Biochemist: This site on CbiX, a cobalamin biosynthesis protein from Kyrpidia, mixes charged helical residues, hydrophobic side chains and exposed strand backbone. How does one nanobody satisfy all three?

The target is: MAGTAVLLIGHGSQLQTAAEDMYRVMDDLKRSGRWDIVEAAFLEITPPSIPEGIERCINQGAGRVVIVPYFLHLGKHVLRDLPRIIEEAGRRHPGIQIGLGGHLGYDPRLALIVEERAEQALAAMDTAVG

The starting nanobody is: QVQLQESGGGLVQAGGSLRLSCAASGNFLYIINAGWYRQAPGKERELVAGIDFEGETKYADSVKGRFTISRDNAKNTVYLQMNSLKPEDTAVYYCAVIVLLSDDNDVLQLYWGQGTQVTVSS

A model of the two together, with the target as the first chain:
């Protein structure tokens, strides 16, 4: 029986390097050894599309796909776009469990990251003065 | 755990009516999307009718004007009123729902019913 896939999703971008941070997170997930399958997909512009990403997970033997948005904000995509994509994938593959995990949103670890970035910038600004 | 209980299927003469029901129960907050799908022998499962979080509906061309999807949020139940039934409507009908499991970052999951047989005799 197949394992669980994590499908990280981004918005997509014409800028070729825009997804690099998400790919680094994806690589970290793969190295953790906790997940059988880790794939990436995008809402628009950048391949693969989310339906293609789900297919890639299934083709690797996933029996369960958890979609995790690599977004701080999830607006209309949660209630309009993603449910429709999930329904269609379920129609094509009725034996596969498909769900949406929470997006990044709020986490106290994000506040620590913001503080670190502010401190790094202030240090650079002080060095430039002197 | 979420369970879907489908009911309302059966045998009916052409021109008749049936009302399918799908009641969702278990540990979830509410239904986001729901739909009725059907699968006849040797065919792929197809969307018959869908209803989204805002109440917007969509229908397969073959059932427009004859079938009506609706939902009762208080009962977590989705309905399909099927009128003017034809032999080609014969299929196993499946309820599908996407439910909100947690509003912390909006965790969703798709669930399927076990299917209910609808047979339309000529």
């Amino acid at each position: 029986m197949a394992g669980t896939a994590v499908l990280l999703i981004g918005h997509g971008s014409q800028l070729q390097t825009a997804a690099e941070d998400m790919y680094r997170v994806m690589d970290d997930l793969k190295r953790s050894g906790r997940w059988d399958i880790v794939e990436a997909a995008f809402l628009e512009i950048t391949p693969p599309s989310i339906p293609e990403g789900i297919e890639r997970c299934i083709n690797q033997g996933a029996g369960r796909v958890v979609i995790v948005p690599y977004f701080l904000h999830l607006g209309k995509h949660v209630l309009r776009d993603l449910p429709r994509i999930i329904e269609e994938a379920g129609r094509r593959h009725p034996g596969i469990q498909i769900g949406l995990g929470g997006h990044l949103g709020y986490d106290p670890r994000l506040a620590l990251i913001v503080e670190e970035r502010a401190e790094q910038a202030l240090a650079a600004m002080d060095t430039a003065v002197g | 755990q979420v369970q879907l209980q489908e009911s309302g299927g059966g045998l009916v003469q052409a021109g008749g009516s049936l009302r399918l029901s799908c009641a969702a129960s278990g540990n979830f907050l509410y239904i986001i999307n729901a739909g009725w799908y059907r699968q006849a022998p040797g065919k792929e499962r197809e969307l018959v009718a869908g209803i989204d979080f805002e109440g917007e509906t969509k229908y397969a061309d073959s059932v427009k004007g004859r079938f009506t999807i609706s939902r009762d949020n208080a009962k977590n139940t989705v309905y399909l009123q099927m009128n003017s039934l034809k032999p080609e409507d014969t299929a196993v009908y499946y309820c599908a729902v996407i439910v909100l499991l947690s509003d912390d970052n909006d965790v969703l999951q798709l669930y399927w019913g076990q299917g209910t047989q609808v047979t339309v005799s000529s």

Structural biologist: Initially, its CDR3 pairs backbone with target Ile98 and Leu100, while binder Glu44 and Glu54 form salt bridges with target Arg91 and Arg80. All structures and binding effects here are computed, not measured. Numbering runs sequentially along each chain, with no antibody scheme.

Biochemist: What do Asn33Tyr in CDR1 and Asp106Glu in CDR3 do together?

Structural biologist: The pair is predicted to be strongly deleterious. Asn33 hydrogen-bonds to target Glu87, and Asp106 grazes target Leu100 and Gly101. The variant has no reliable placement, so neither mutation can be singled out.

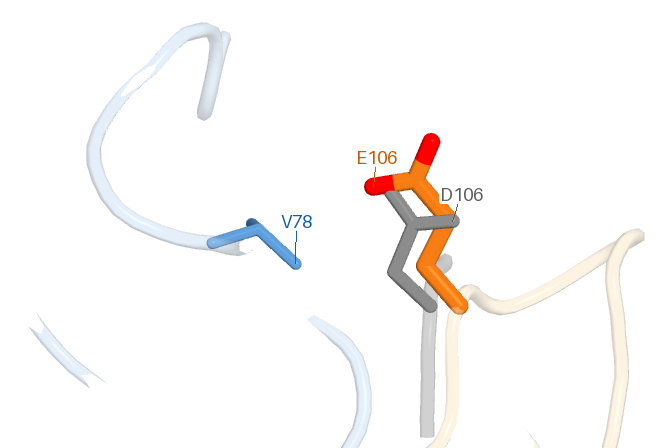
Asp106Glu overlaid on the earlier pose near target Val78, with the old side chain gray, the new one orange and target residues blue. Each close-up shows one of several predicted models, with close polar atoms joined by dashes; the description keeps to bonds found in a majority of the models.

Biochemist: And Asn33Tyr with Leu108Tyr in CDR3?

Structural biologist: This step is also predicted to be strongly deleterious. Leu108 rests against target Leu100, their backbones hydrogen-bonded. Bulkier rings might fit poorly at either position, but the pose becomes too uncertain to tell.

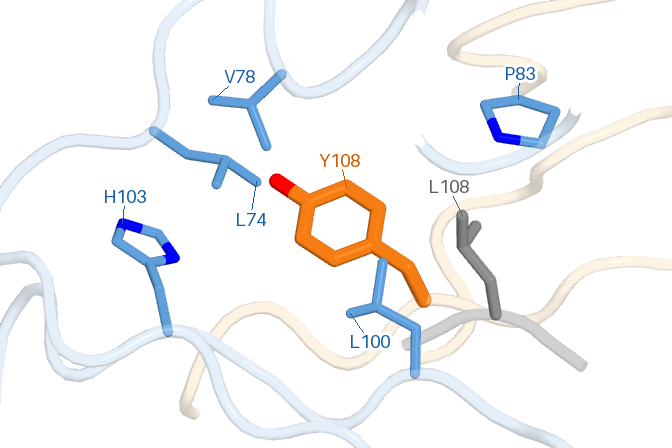
Leu108Tyr with target Leu74, Val78, Pro83, Leu100 and His103.

Biochemist: What about Glu54Gln in CDR2?

Structural biologist: It is predicted to be highly deleterious, leaving no trustworthy pose. Glutamine keeps roughly glutamate's shape but lacks its charge, suggesting that the salt bridge to target Arg80 helps anchor the starting design.

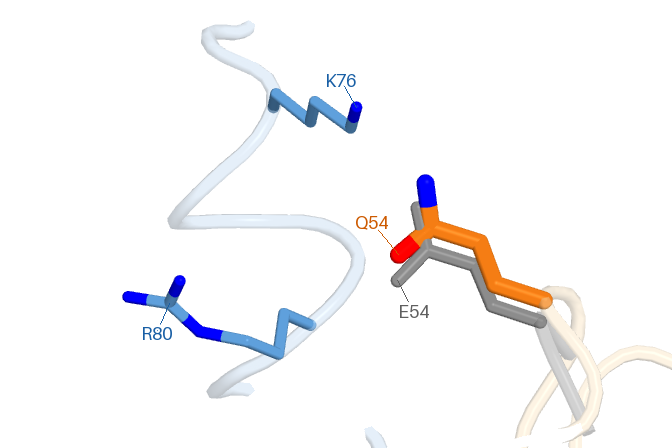
Glu54Gln with target Lys76 and Arg80.

Biochemist: Phe53Met in CDR2, with Ile98Arg in CDR3?

Structural biologist: Together they are predicted to be strongly deleterious. Phe53 makes no lasting contact, while binder Ile98 lies against target Pro83, Ile86 and Glu87. Burying a charge there could be costly, but without a dependable pose that is conjecture.

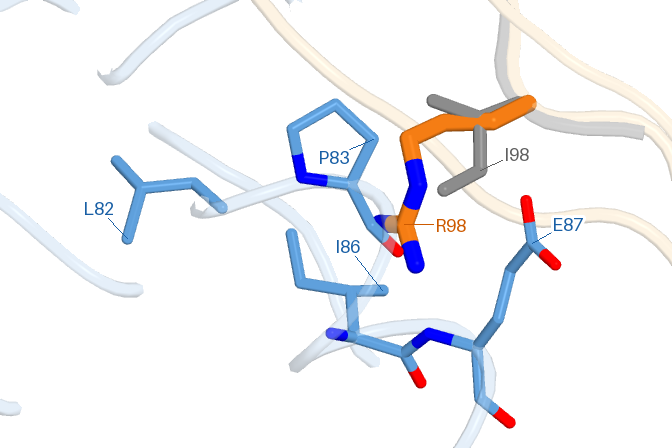
Ile98Arg overlaid on the earlier pose, with target Leu82, Pro83, Ile86 and Glu87.

Biochemist: How does Gln109Trp in CDR3 fare?

Structural biologist: It is predicted to be strongly beneficial and becomes the current lead. Glutamine only brushes target Ile98 and Gly99, whereas tryptophan spreads over both, plus Arg64, Val66 and Gln97. Its broad ring probably buries enough strand surface to outweigh a lost hydrogen bond between binder Tyr37 and target Glu87.

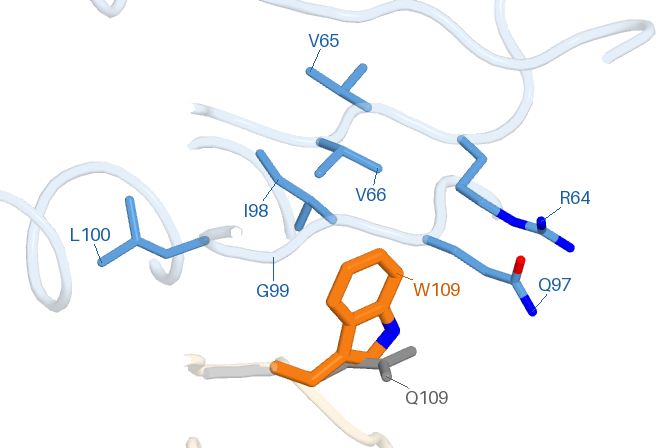
Gln109Trp with target Arg64, Val66, Gln97, Ile98 and Gly99.

Biochemist: Now Ile98Leu and Asp106Leu, both in CDR3?

Structural biologist: This pair is predicted to be beneficial and joins Trp109 in the current lead. Binder Leu98 keeps target Pro83 but releases Ile86 and Glu87. Asp106 by now touches target Leu74, and Leu106 adds Leu100. Replacing a charge among leucines plausibly helps, though the mutations' contributions are not separated.

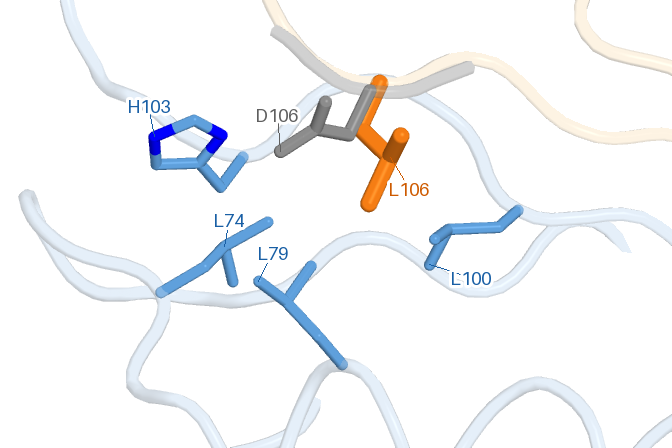
Asp106Leu with target Leu74, Leu79, Leu100 and His103.

Biochemist: Leu110Met, further along CDR3?

Structural biologist: The mutation is predicted to be deleterious. Like leucine, methionine contacts target Ile86 and Glu87 and pairs backbone with target Ile98. The contacts don't explain the loss, though methionine's flexibility may cost something.

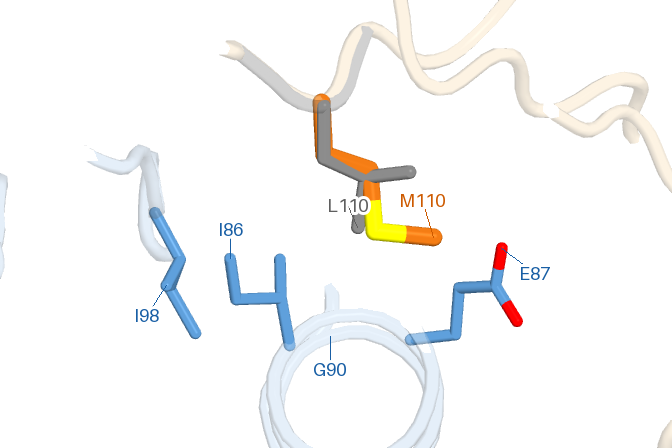
Leu110Met with target Ile86, Glu87, Gly90 and Ile98.

Biochemist: What happens with Leu106Phe and Trp109Tyr?

Structural biologist: Their combined effect is predicted to be strongly deleterious. Phe106 adds target Leu79, but Tyr109 retains only Gly99 from tryptophan's patch. The smaller ring's lost coverage is the likelier cause, although phenylalanine may contribute.

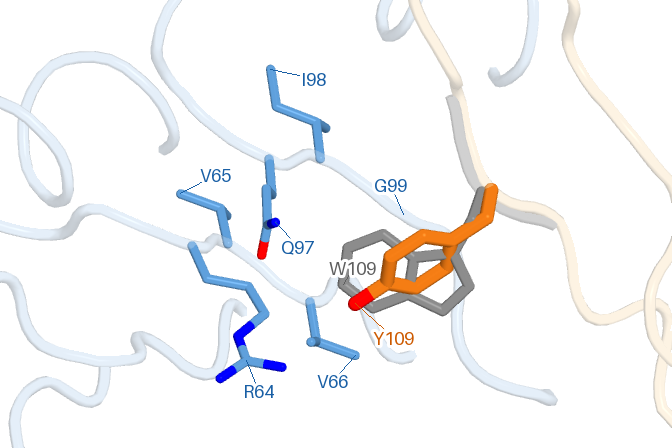
Trp109Tyr with target Arg64, Val66, Gln97, Ile98 and Gly99.

Biochemist: And Leu108Val with Trp109Gln?

Structural biologist: That step is predicted to be strongly deleterious too. Val108 preserves leucine's packing and backbone bond with target Leu100, while Gln109 reaches only target Gly99. This reverses the tryptophan substitution, so lost strand coverage probably explains much of it.

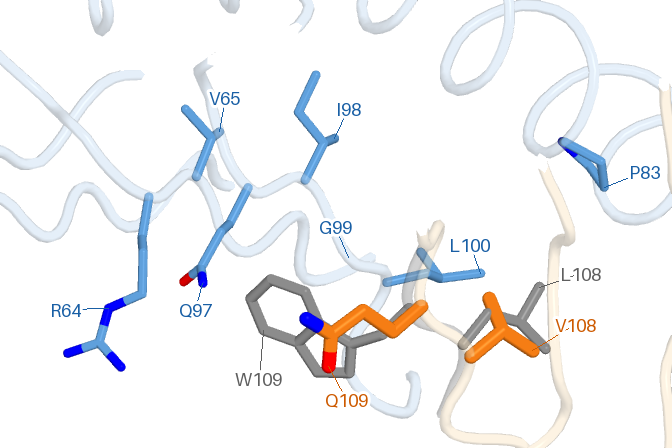
Trp109Gln and Leu108Val with target Arg64, Gln97, Ile98, Gly99 and Leu100.

Biochemist: What does Asn33Tyr do alone?

Structural biologist: On the current lead, it is predicted to be deleterious. Tyrosine leans on target Glu87 instead of hydrogen-bonding to it. Binder Tyr37 and Lys58 pick up polar contacts with that glutamate, while Leu110 loses touch with it. The small amide apparently suits this spot better.

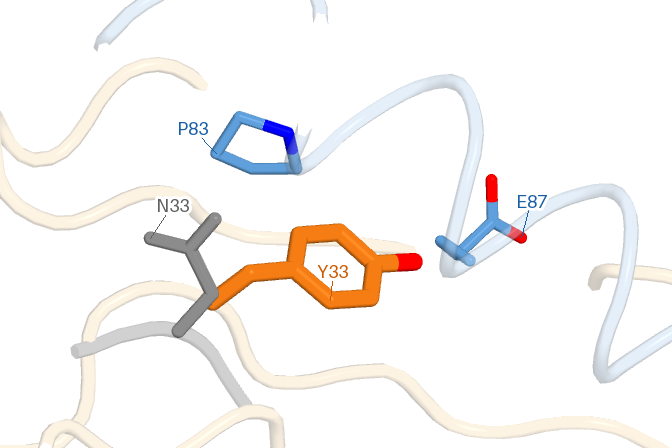
Asn33Tyr with target Pro83 and Glu87.

Biochemist: Leu108Gly together with Leu110Ile?

Structural biologist: These are predicted to be severely deleterious, with no convincing placement. Both leucines pair backbone with the target strand. Glycine removes the side chain touching target Leu100 and may loosen the loop, while isoleucine's branching could fit differently against target Ile86.

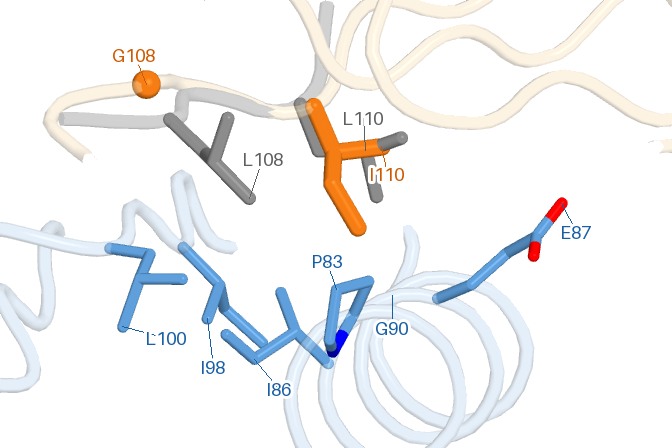
Leu110Ile and Leu108Gly with target Ile86, Glu87, Ile98 and Leu100.

Biochemist: How about Leu98Phe and Asn105His in CDR3?

Structural biologist: The combination is predicted to be strongly deleterious. Phe98 adds target Ile86 to Pro83. His105 keeps target Gly102 but trades asparagine's packing and hydrogen bonds with His103 for a bond to target Tyr106's backbone. Binder Asn33 also loses its bond to target Glu87. Either mutation could be responsible.

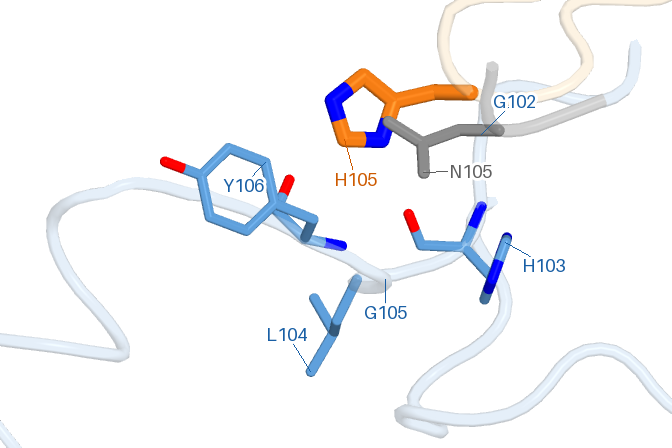
Asn105His with target Gly102, His103 and Tyr106.

Biochemist: And Leu98Ala with Leu106Ile?

Structural biologist: This step is predicted to be highly deleterious. Ala98 no longer reaches target Pro83, and Ile106 keeps target Leu74 but loses Leu100. New polar contacts, including a salt bridge from binder Asp52 to target Arg84, apparently cannot replace that hydrophobic packing.

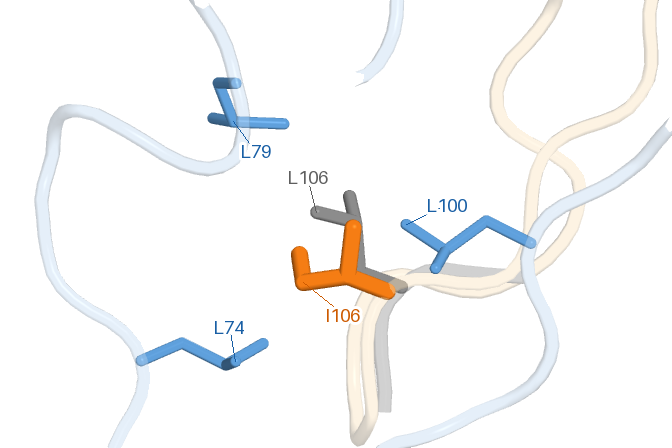
Leu106Ile with target Leu74, Leu79 and Leu100.

Biochemist: What about Leu108Pro?

Structural biologist: Proline is predicted to be strongly deleterious, and the pose becomes unreliable. It lacks an amide hydrogen and restricts the backbone, so it probably disrupts leucine's strand pairing with target Leu100.

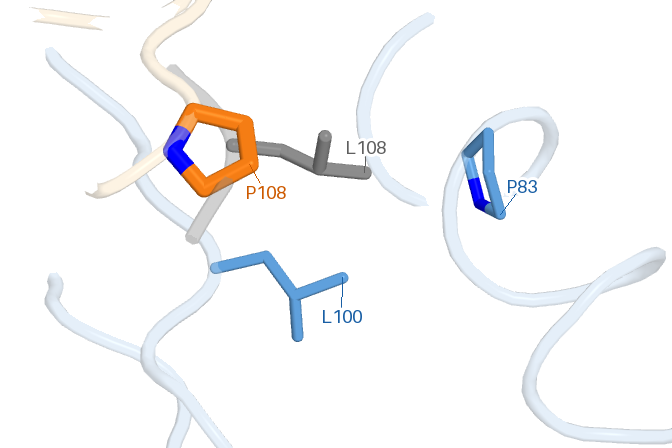
Leu108Pro with target Pro83 and Leu100.

Biochemist: And Ile32Tyr in CDR1, with Val107Ile in CDR3?

Structural biologist: The pair is predicted to be beneficial and is carried forward. Ile32 has no steady contact, whereas Tyr32 meets target Pro83. Val107 only skims the target, while Ile107 settles against Gly101. Binder Phe53 now contacts target Arg80, and Glu54's salt bridge to it reappears. Either larger side chain may help by filling space.

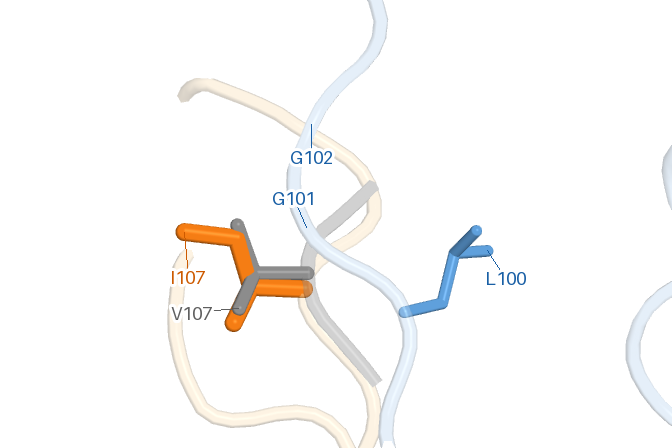
Val107Ile with target Leu100, Gly101 and Gly102.

Biochemist: Which design comes out best overall?

Structural biologist: This one, carrying Ile32Tyr, Ile98Leu, Asp106Leu, Val107Ile and Gln109Trp. It is predicted to bind far better than the start, with a confidently modelled interface.

Its sequence is: QVQLQESGGGLVQAGGSLRLSCAASGNFLYIYNAGWYRQAPGKERELVAGIDFEGETKYADSVKGRFTISRDNAKNTVYLQMNSLKPEDTAVYYCAVLVLLSDDNLILWLYWGQGTQVTVSS

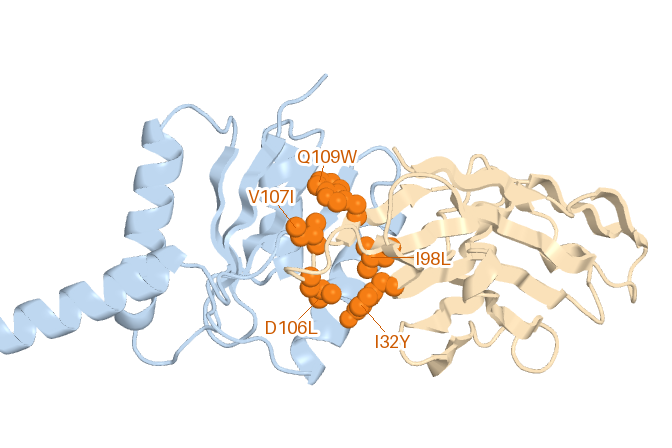
The final complex, with the target pale blue, the binder pale orange and side chains differing from the start as orange spheres.

Biochemist: So what does this target want from a binder?

Structural biologist: The predictions favor a hydrophobic CDR3 paired with the target's strand: leucines at binder 108 and 110 for backbone bonds and packing, and tryptophan at 109 covering the strand surface. They also favor leucine at 106 against target Leu100 and isoleucine at 107 against Gly101, with Leu98 and Tyr32 on target Pro83, although those arrived in pairs.

Around that core, they favor an acid at binder 54 for target Arg80 and a small hydrogen-bonding amide at 33 for Glu87. Binder Glu44, Tyr37 and Trp112 meet target Arg91 but remain untested. The predictions argue against neutralizing 54, shrinking 109, or placing proline at 108, methionine at 110 or tyrosine at 33.